# Mutations in a minibinder directed at Cas2

The target was CRISPR-associated endoribonuclease Cas2 2 from *Moorella thermoacetica*.

Target sequence: MILIYDINTEDNDGKRRLVKIMKTSRKYLSHVQKSVFEGDITEGQISLLKKEIMAIVNMKKDFVIIYSLRDGVKLNREILTDTPDPTDNFL

Starting binder: SAREGMRRAMAAFEAALLELASLGLPLVSEPEEYRRLRGRPRTMGAPVFLPDDTPEQRELRRRIARYMRAMFEAMRRDREERERRAAQ

Folding the sequences together gives this model.
């Protein structure tokens, strides 16, 4: 599982959200680089992480993406914030 | 358009992720190796190299970092365009 986010830090609340999401993500995942986390965690831990992230982020200003790799070949994408998935809207 | 740009940027990033995964390689292999890398300043889109990377693997990690930055830049442009249209 890979967690990638881009937090809007134009204001002080955004700077606070960036610190909080980083501390929260470190509880479950390894910090690869700024705003990128990776690890192999259970479905129960994934559910907890998602709930905690959604309590922190601004759905309109921030971007949060989760990638999961199944069987080494299939990449599953989940966008947790208010951003249209480009493959959901082919028209 | 900004939406098509976003789609292409995400596809490029995801293809590079799949290529890394097909080689059985993590972004970070183990916590100990991650600790050695933590001592360095990092920006979004900066590559993370591992000690045993081949030149090909280092190039793949450079592409992943570059494509990730491009993906988020494209996502921001798409959001800006959507907000501008909503204001008309």
């Amino acid at each position: 599982m890979i967690l990638i986010y881009d937090i809007n830090t134009e204001d002080n609340d955004g700077k606070r959200r960036l610190v909080k999401i980083m501390k929260t993500s470190r509880k479950y995942l390894s910090h690869v680089q700024k705003s990128v986390f990776e690890g192999d965690i259970t479905e129960g831990q994934i559910s907890l992480l998602k709930k905690e992230i959604m309590a922190i982020v601004n759905m309109k200003k921030d971007f949060v993406i989760i990638y999961s790799l199944r069987d080494g070949v299939k990449l599953n994408r989940e966008i947790l914030t208010d951003t249209p998935d480009p493959t959901d809207n082919f028209l | 358009s900004a939406r098509e740009g976003m789609r292409r940027a995400m596809a490029a990033f995801e293809a590079a992720l799949l290529e890394l995964a097909s080689l059985g390689l993590p972004l970070v292999s183990e916590p100990e190796e991650y600790r050695r890398l933590r001592g360095r300043p990092r920006t979004m889109g900066a590559p993370v190299f591992l000690p045993d990377d081949t030149p090909e693997q280092r190039e793949l990690r450079r592409r992943i970092a570059r494509y990730m930055r491009a993906m988020f830049e494209a996502m921001r442009r798409d959001r800006e365009e959507r907000e501008r249209r909503a204001a008309q």

All structures and binding outcomes were computed, and none was measured.

## Helix 4 and the middle of the binder

Variant R38K+M71R+M75Y was annotated as lowering predicted affinity and was discarded. Binder Met71 and Met75 had rested on target Ile65, with Met75 also against Phe63. No reliable complex was modelled afterward. Charge or polar bulk may have suited this hydrophobic patch poorly, but no mutation was isolated.

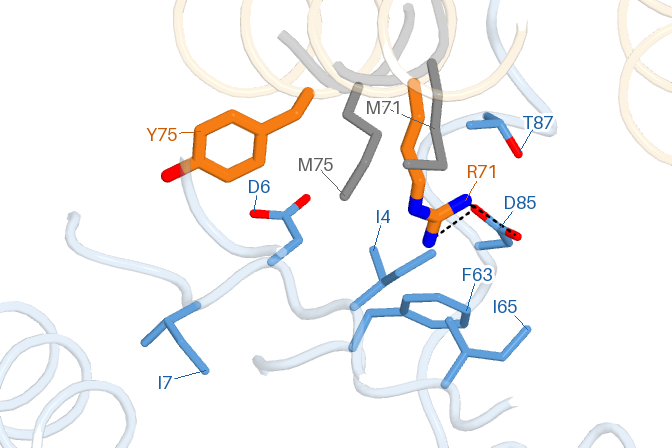
M71R+M75Y near target Phe63 and Ile65, with the old binder overlaid on the new pose (old side chains gray, new orange, target blue). Throughout, dashed lines are the polar contacts of just the one model drawn; only those that persist from model to model count as bonds in the text.

The R42H+D78Y mutations spared predicted affinity, leaving the starting design in place. Binder His42, like the arginine, only grazed target Lys34. Tyr78 reached target Thr83, whereas the aspartate had lacked a steady partner.

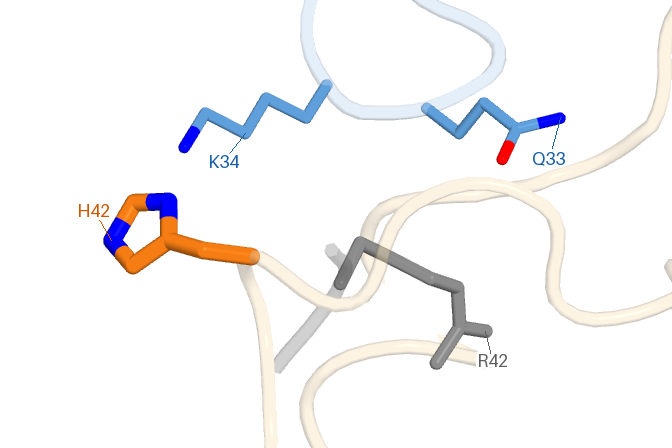
R42H beside target Gln33 and Lys34.

Under P26Y+R79F, computed affinity barely moved, and neither mutation was kept. Binder Phe79 still lay against target Lys60 and Lys61 but lost the arginine's backbone hydrogen bonds to that loop, suggesting they were dispensable. Binder position 26 remained peripheral.

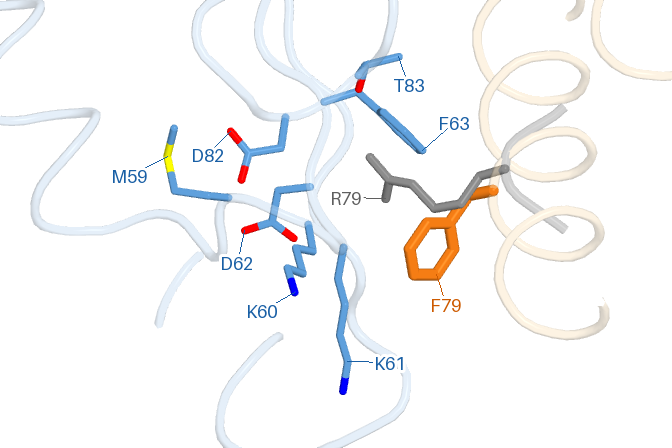
R79F beside target Lys60, Lys61, Asp62 and Phe63.

## The target's C-terminal loop

Model output for M6A+R42H+T43V+D78Y indicated improved binding, making this the best design so far. Binder Tyr78 now lay against target Pro84 and Pro86, whose rings offer good surfaces for an aromatic side chain. His42 settled against target Lys34, while Val43 made no lasting contact. Ala6 still touched target Pro86, and binder Arg3 gained hydrogen bonds to the backbone of Pro86 and Asp88. Since R42H+D78Y had been neutral, M6A or T43V was implicated; the smaller Ala6 perhaps let the target loop approach helix 1.

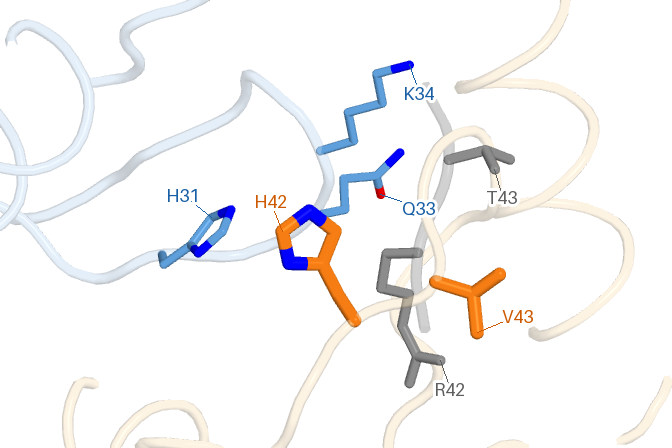
R42H+T43V near target His31, Gln33 and Lys34.

With R3L+G45S, predicted binding went down, and the pair was dropped. Binder Leu3 retained contact with target Pro86, but its side chain could not donate the arginine's hydrogen bonds, a plausible cause. Ser45 had no stable partner, and binder Met71 and Phe72 left target Ile65.

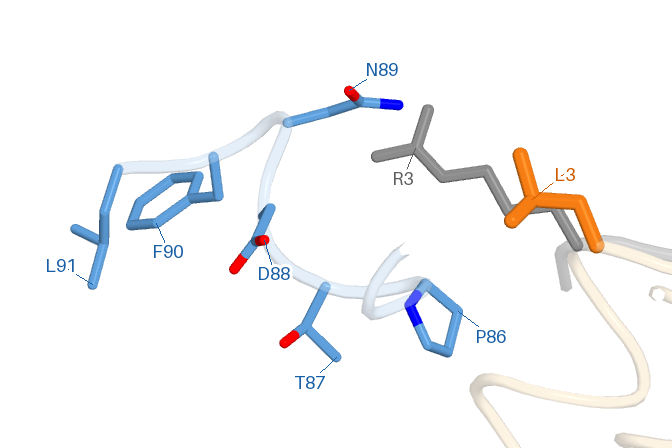
R3L beside target Pro86, Thr87 and Asp88.

R3L+P26E, applied to the same design, yielded a looser predicted binder and was rejected. The Arg3 hydrogen bonds vanished again, binder Glu26 brought negative charge close to target Glu38, and the pose shifted. Both lost bonds and repulsion may have contributed.

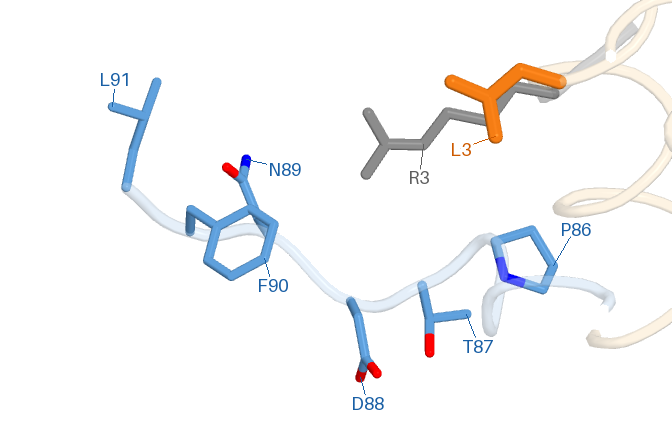
R3L beside the target segment from Pro86 to Leu91.

Variant R7L+A65H was annotated as preserving predicted affinity and was not adopted. Binder Leu7 kept the arginine's contact with target Thr87 and added Pro86, while His65 only brushed target Gln33 and Lys34. Losses elsewhere, including the bond from binder Arg3 to target Asp88, may have offset the added packing.

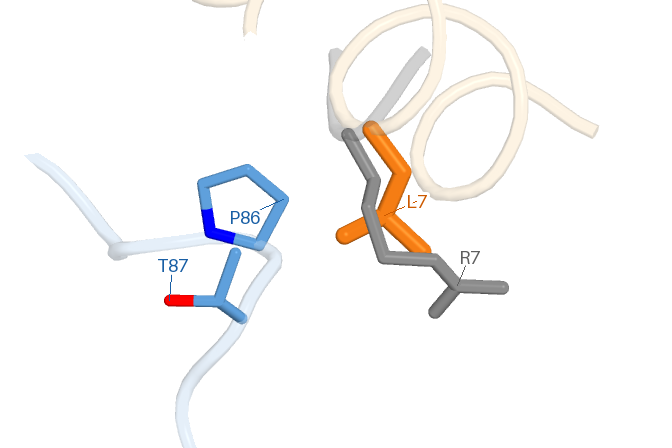
R7L beside target Pro86 and Thr87.

The S29L+Y78D mutations compromised predicted affinity and were set aside. Binder Leu29 gained contacts with target Val32 and Gln33, but restoring Asp78 removed the ring from target Pro84 and Pro86. Binder Arg3 also disengaged from Pro86, so a poorer fit to this loop was a likely explanation.

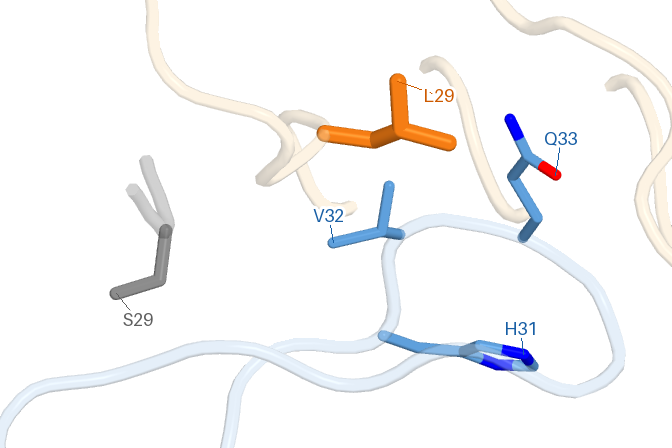
S29L near target His31, Val32 and Gln33, with the old binder overlaid on the new pose.

## Around target His31 to Ser35

Under V28H+V48S+I64H+M75F, modelled affinity stayed about level, and the best design so far stood. Binder His28 met target Val32, while Ser48 and His64 formed hydrogen bonds to the target's Lys34 backbone and Gln33, respectively. Phe75 extended the methionine's contact with target Phe63 to Ile65, Ile79 and Pro86. Additional contacts thus did not guarantee improvement.

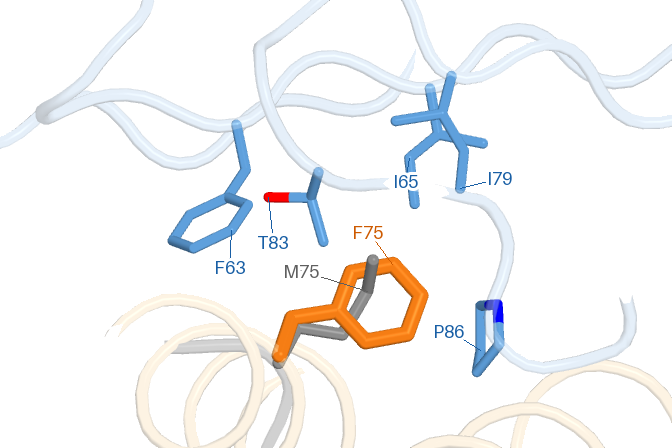
M75F among target Phe63, Ile65, Ile79 and Pro86.

Model output for S22R+P26A+P41R indicated impaired binding, and the candidate was discarded. None of these binder positions engaged the target appreciably before or after, so their contacts did not explain the result. The binder did shift, with Met71 and Phe72 losing target Ile65.

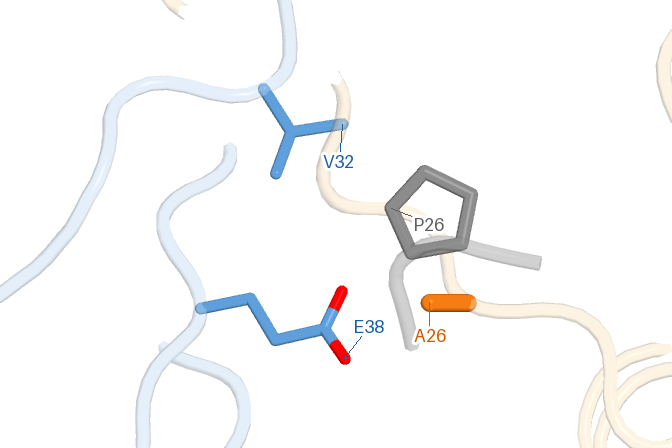
P26A near target Val32 and Glu38.

With P41R+G45S, predicted binding went up, and both mutations were carried forward. In binder helix 3, Arg41 only skimmed target Lys15, and Ser45, like the glycine, scarcely met target Lys34. The effect may have been indirect, since binder Arg61 gained hydrogen bonds to target Val32 and Gln33. Each mutation had appeared in a losing candidate, showing how accompanying changes can obscure a useful combination.

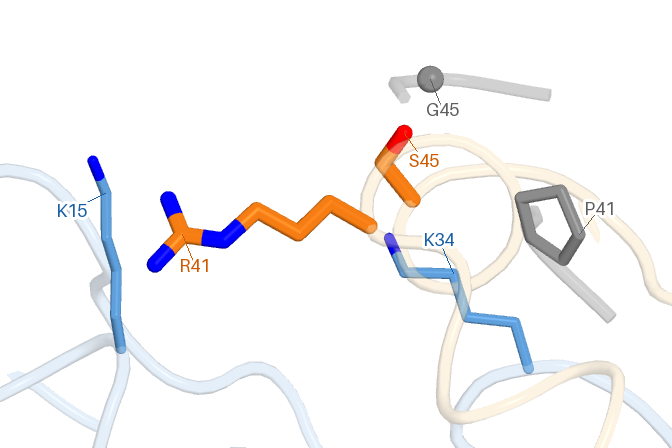
P41R+G45S near target Lys15 and Lys34, with the old binder overlaid on the new pose.

L18Y+V48Y+F72E+R79Q yielded a binder predicted to be roughly equivalent to the best design so far, and was not retained. Binder Phe72 had covered target Ile4, Phe63, Ile65 and their neighbors; in a shifted pose, Glu72 instead hydrogen-bonded to target Gln33 and Ser35, perhaps compensating. Tyr18 kept target Leu75 but lost Val73, Tyr48 had no steady partner, and Gln79 gave up the arginine's hydrogen bonds.

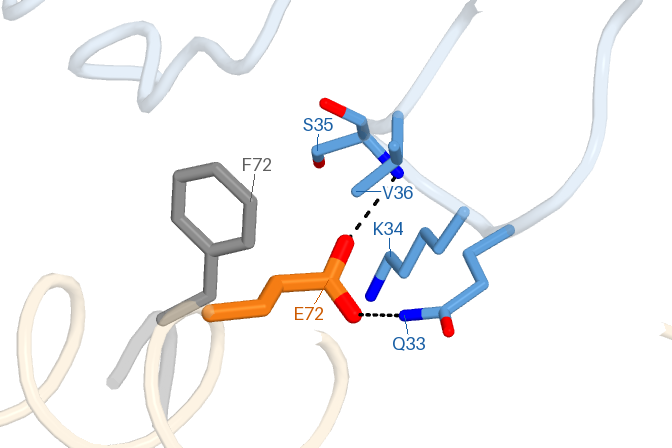
F72E near target Gln33 and Ser35, with the old binder overlaid on the new pose.

Variant P26A+S29L+Y67R was annotated as preserving computed affinity and went no further. Binder Ala26 and Arg67 made no persistent contact. Leu29 gained a backbone-to-backbone hydrogen bond with target His31, which did not involve its side chain. Tolerance of S29L here pointed toward Y78D as the earlier liability.

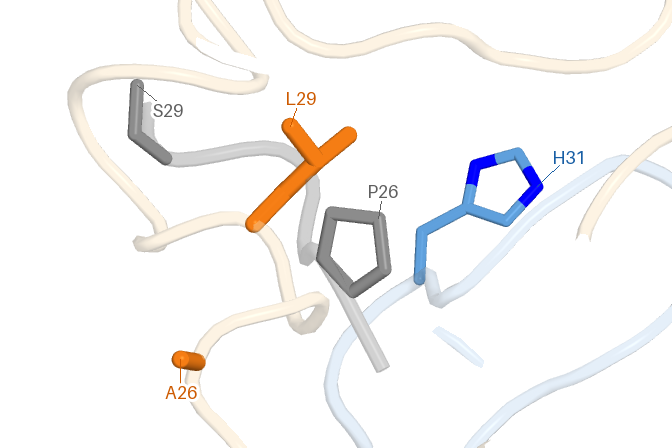
P26A+S29L shown with target His31.

## The target's sheet and its margins

The L27E+Y34M+M71F mutations boosted predicted affinity and entered the best design so far. Binder position 27 moved from target Val32 to the more polar Ser30 and His31, while Met34 relinquished the tyrosine's contacts with target Met22, Arg26 and His31. Phe71 kept target Ile65 and added Ile4, plausibly covering the hydrophobic strands more fully. No single mutation could be credited.

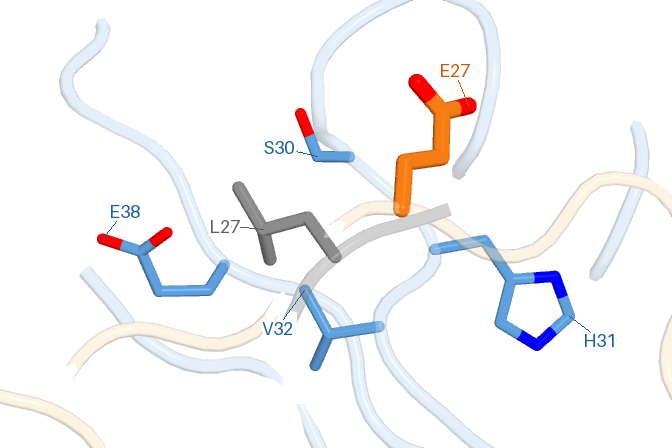
L27E near target Ser30, His31, Val32 and Glu38.

Under A11G+A12R+S29L+F71M, predicted affinity was essentially unmoved, and the candidate was not kept. Binder positions 11, 12 and 29 remained without stable partners. Met71 only grazed target Ile4 and Ile65, where the phenylalanine had packed, arguing against Phe71 alone explaining the preceding gain.

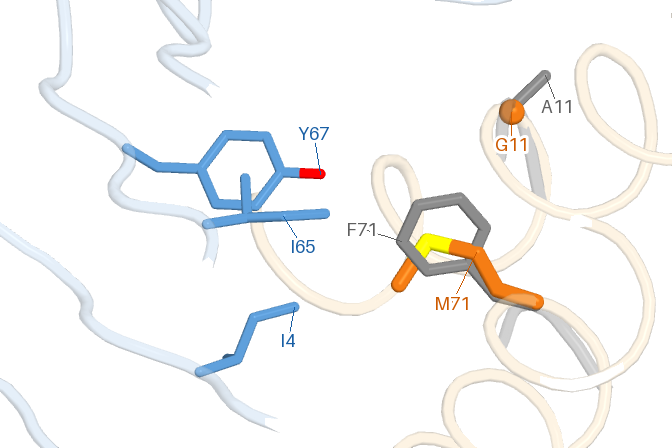
A11G+F71M shown with target Ile4, Ile65 and Tyr67.

Model output for E14Y+L17F+M75W+Y78W indicated severely impaired binding, and the candidate was rejected. Binder Glu14 had formed a hydrogen bond with target Tyr67 and a salt bridge with Arg77, while Leu17 had fitted against target Ile2, Tyr67 and Leu75. Binder Met75 and Tyr78 had both touched target Pro86. No dependable pose remained, so crowding by the larger rings and loss of the salt bridge were only possible explanations.

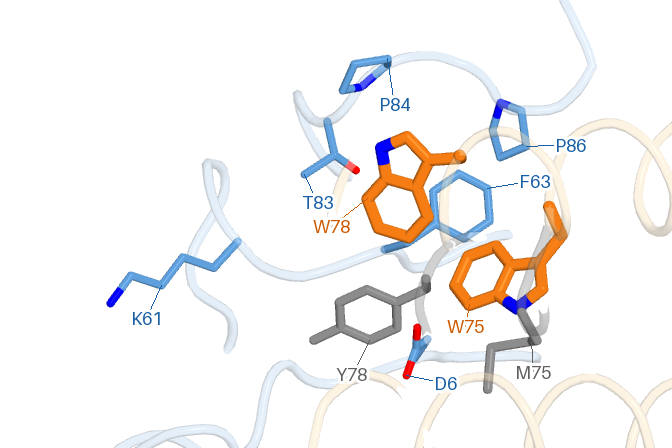
M75W+Y78W near target Phe63, Pro84 and Pro86, with the old binder overlaid on the new pose.

## The whole interface

The best design overall was M6A+L27E+Y34M+P41R+R42H+T43V+G45S+M71F+D78Y. It was predicted to be far better than the start, with a confidently modelled interface.

Final binder: SAREGARRAMAAFEAALLELASLGLPEVSEPEEMRRLRGRRHVMSAPVFLPDDTPEQRELRRRIARYMRAFFEAMRRYREERERRAAQ

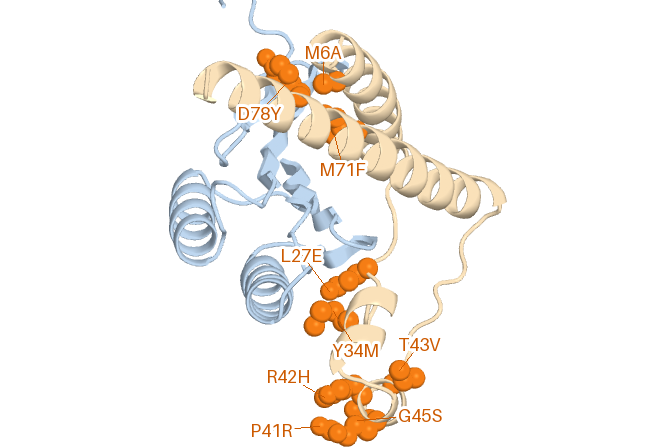
The final complex, with the target pale blue, the binder pale orange and side chains differing from the start as orange spheres.

The predictions favored hydrophobic coverage of the target's strands. Binder Phe13, Leu17, Met68, Phe71, Phe72 and Met75 covered a surface including target Ile2, Ile4, Phe63, Ile65 and Tyr67. Binder Glu14 and Arg76 formed salt bridges with target Arg77 and Asp6, although neither was tested alone. Binder Glu27, Val28 and Arg61 held target Ser30 to Gln33 through packing and backbone hydrogen bonds, in a design that also carried Arg41 and Ser45.

At the target's C-terminal loop, the predictions favored a hydrogen-bond donor, arginine, at binder position 3 and tyrosine at 78, accompanied by a small residue at 6. Binder positions 71, 72 and 79 each tolerated alternatives in some combinations, and 75 accepted phenylalanine. The predictions disfavored binder Leu3, a return to Asp78, acidic Glu26 near target Glu38, Arg71 together with Tyr75, and simultaneous enlargement at 14, 17, 75 and 78, although each of these was seen only among combined mutations.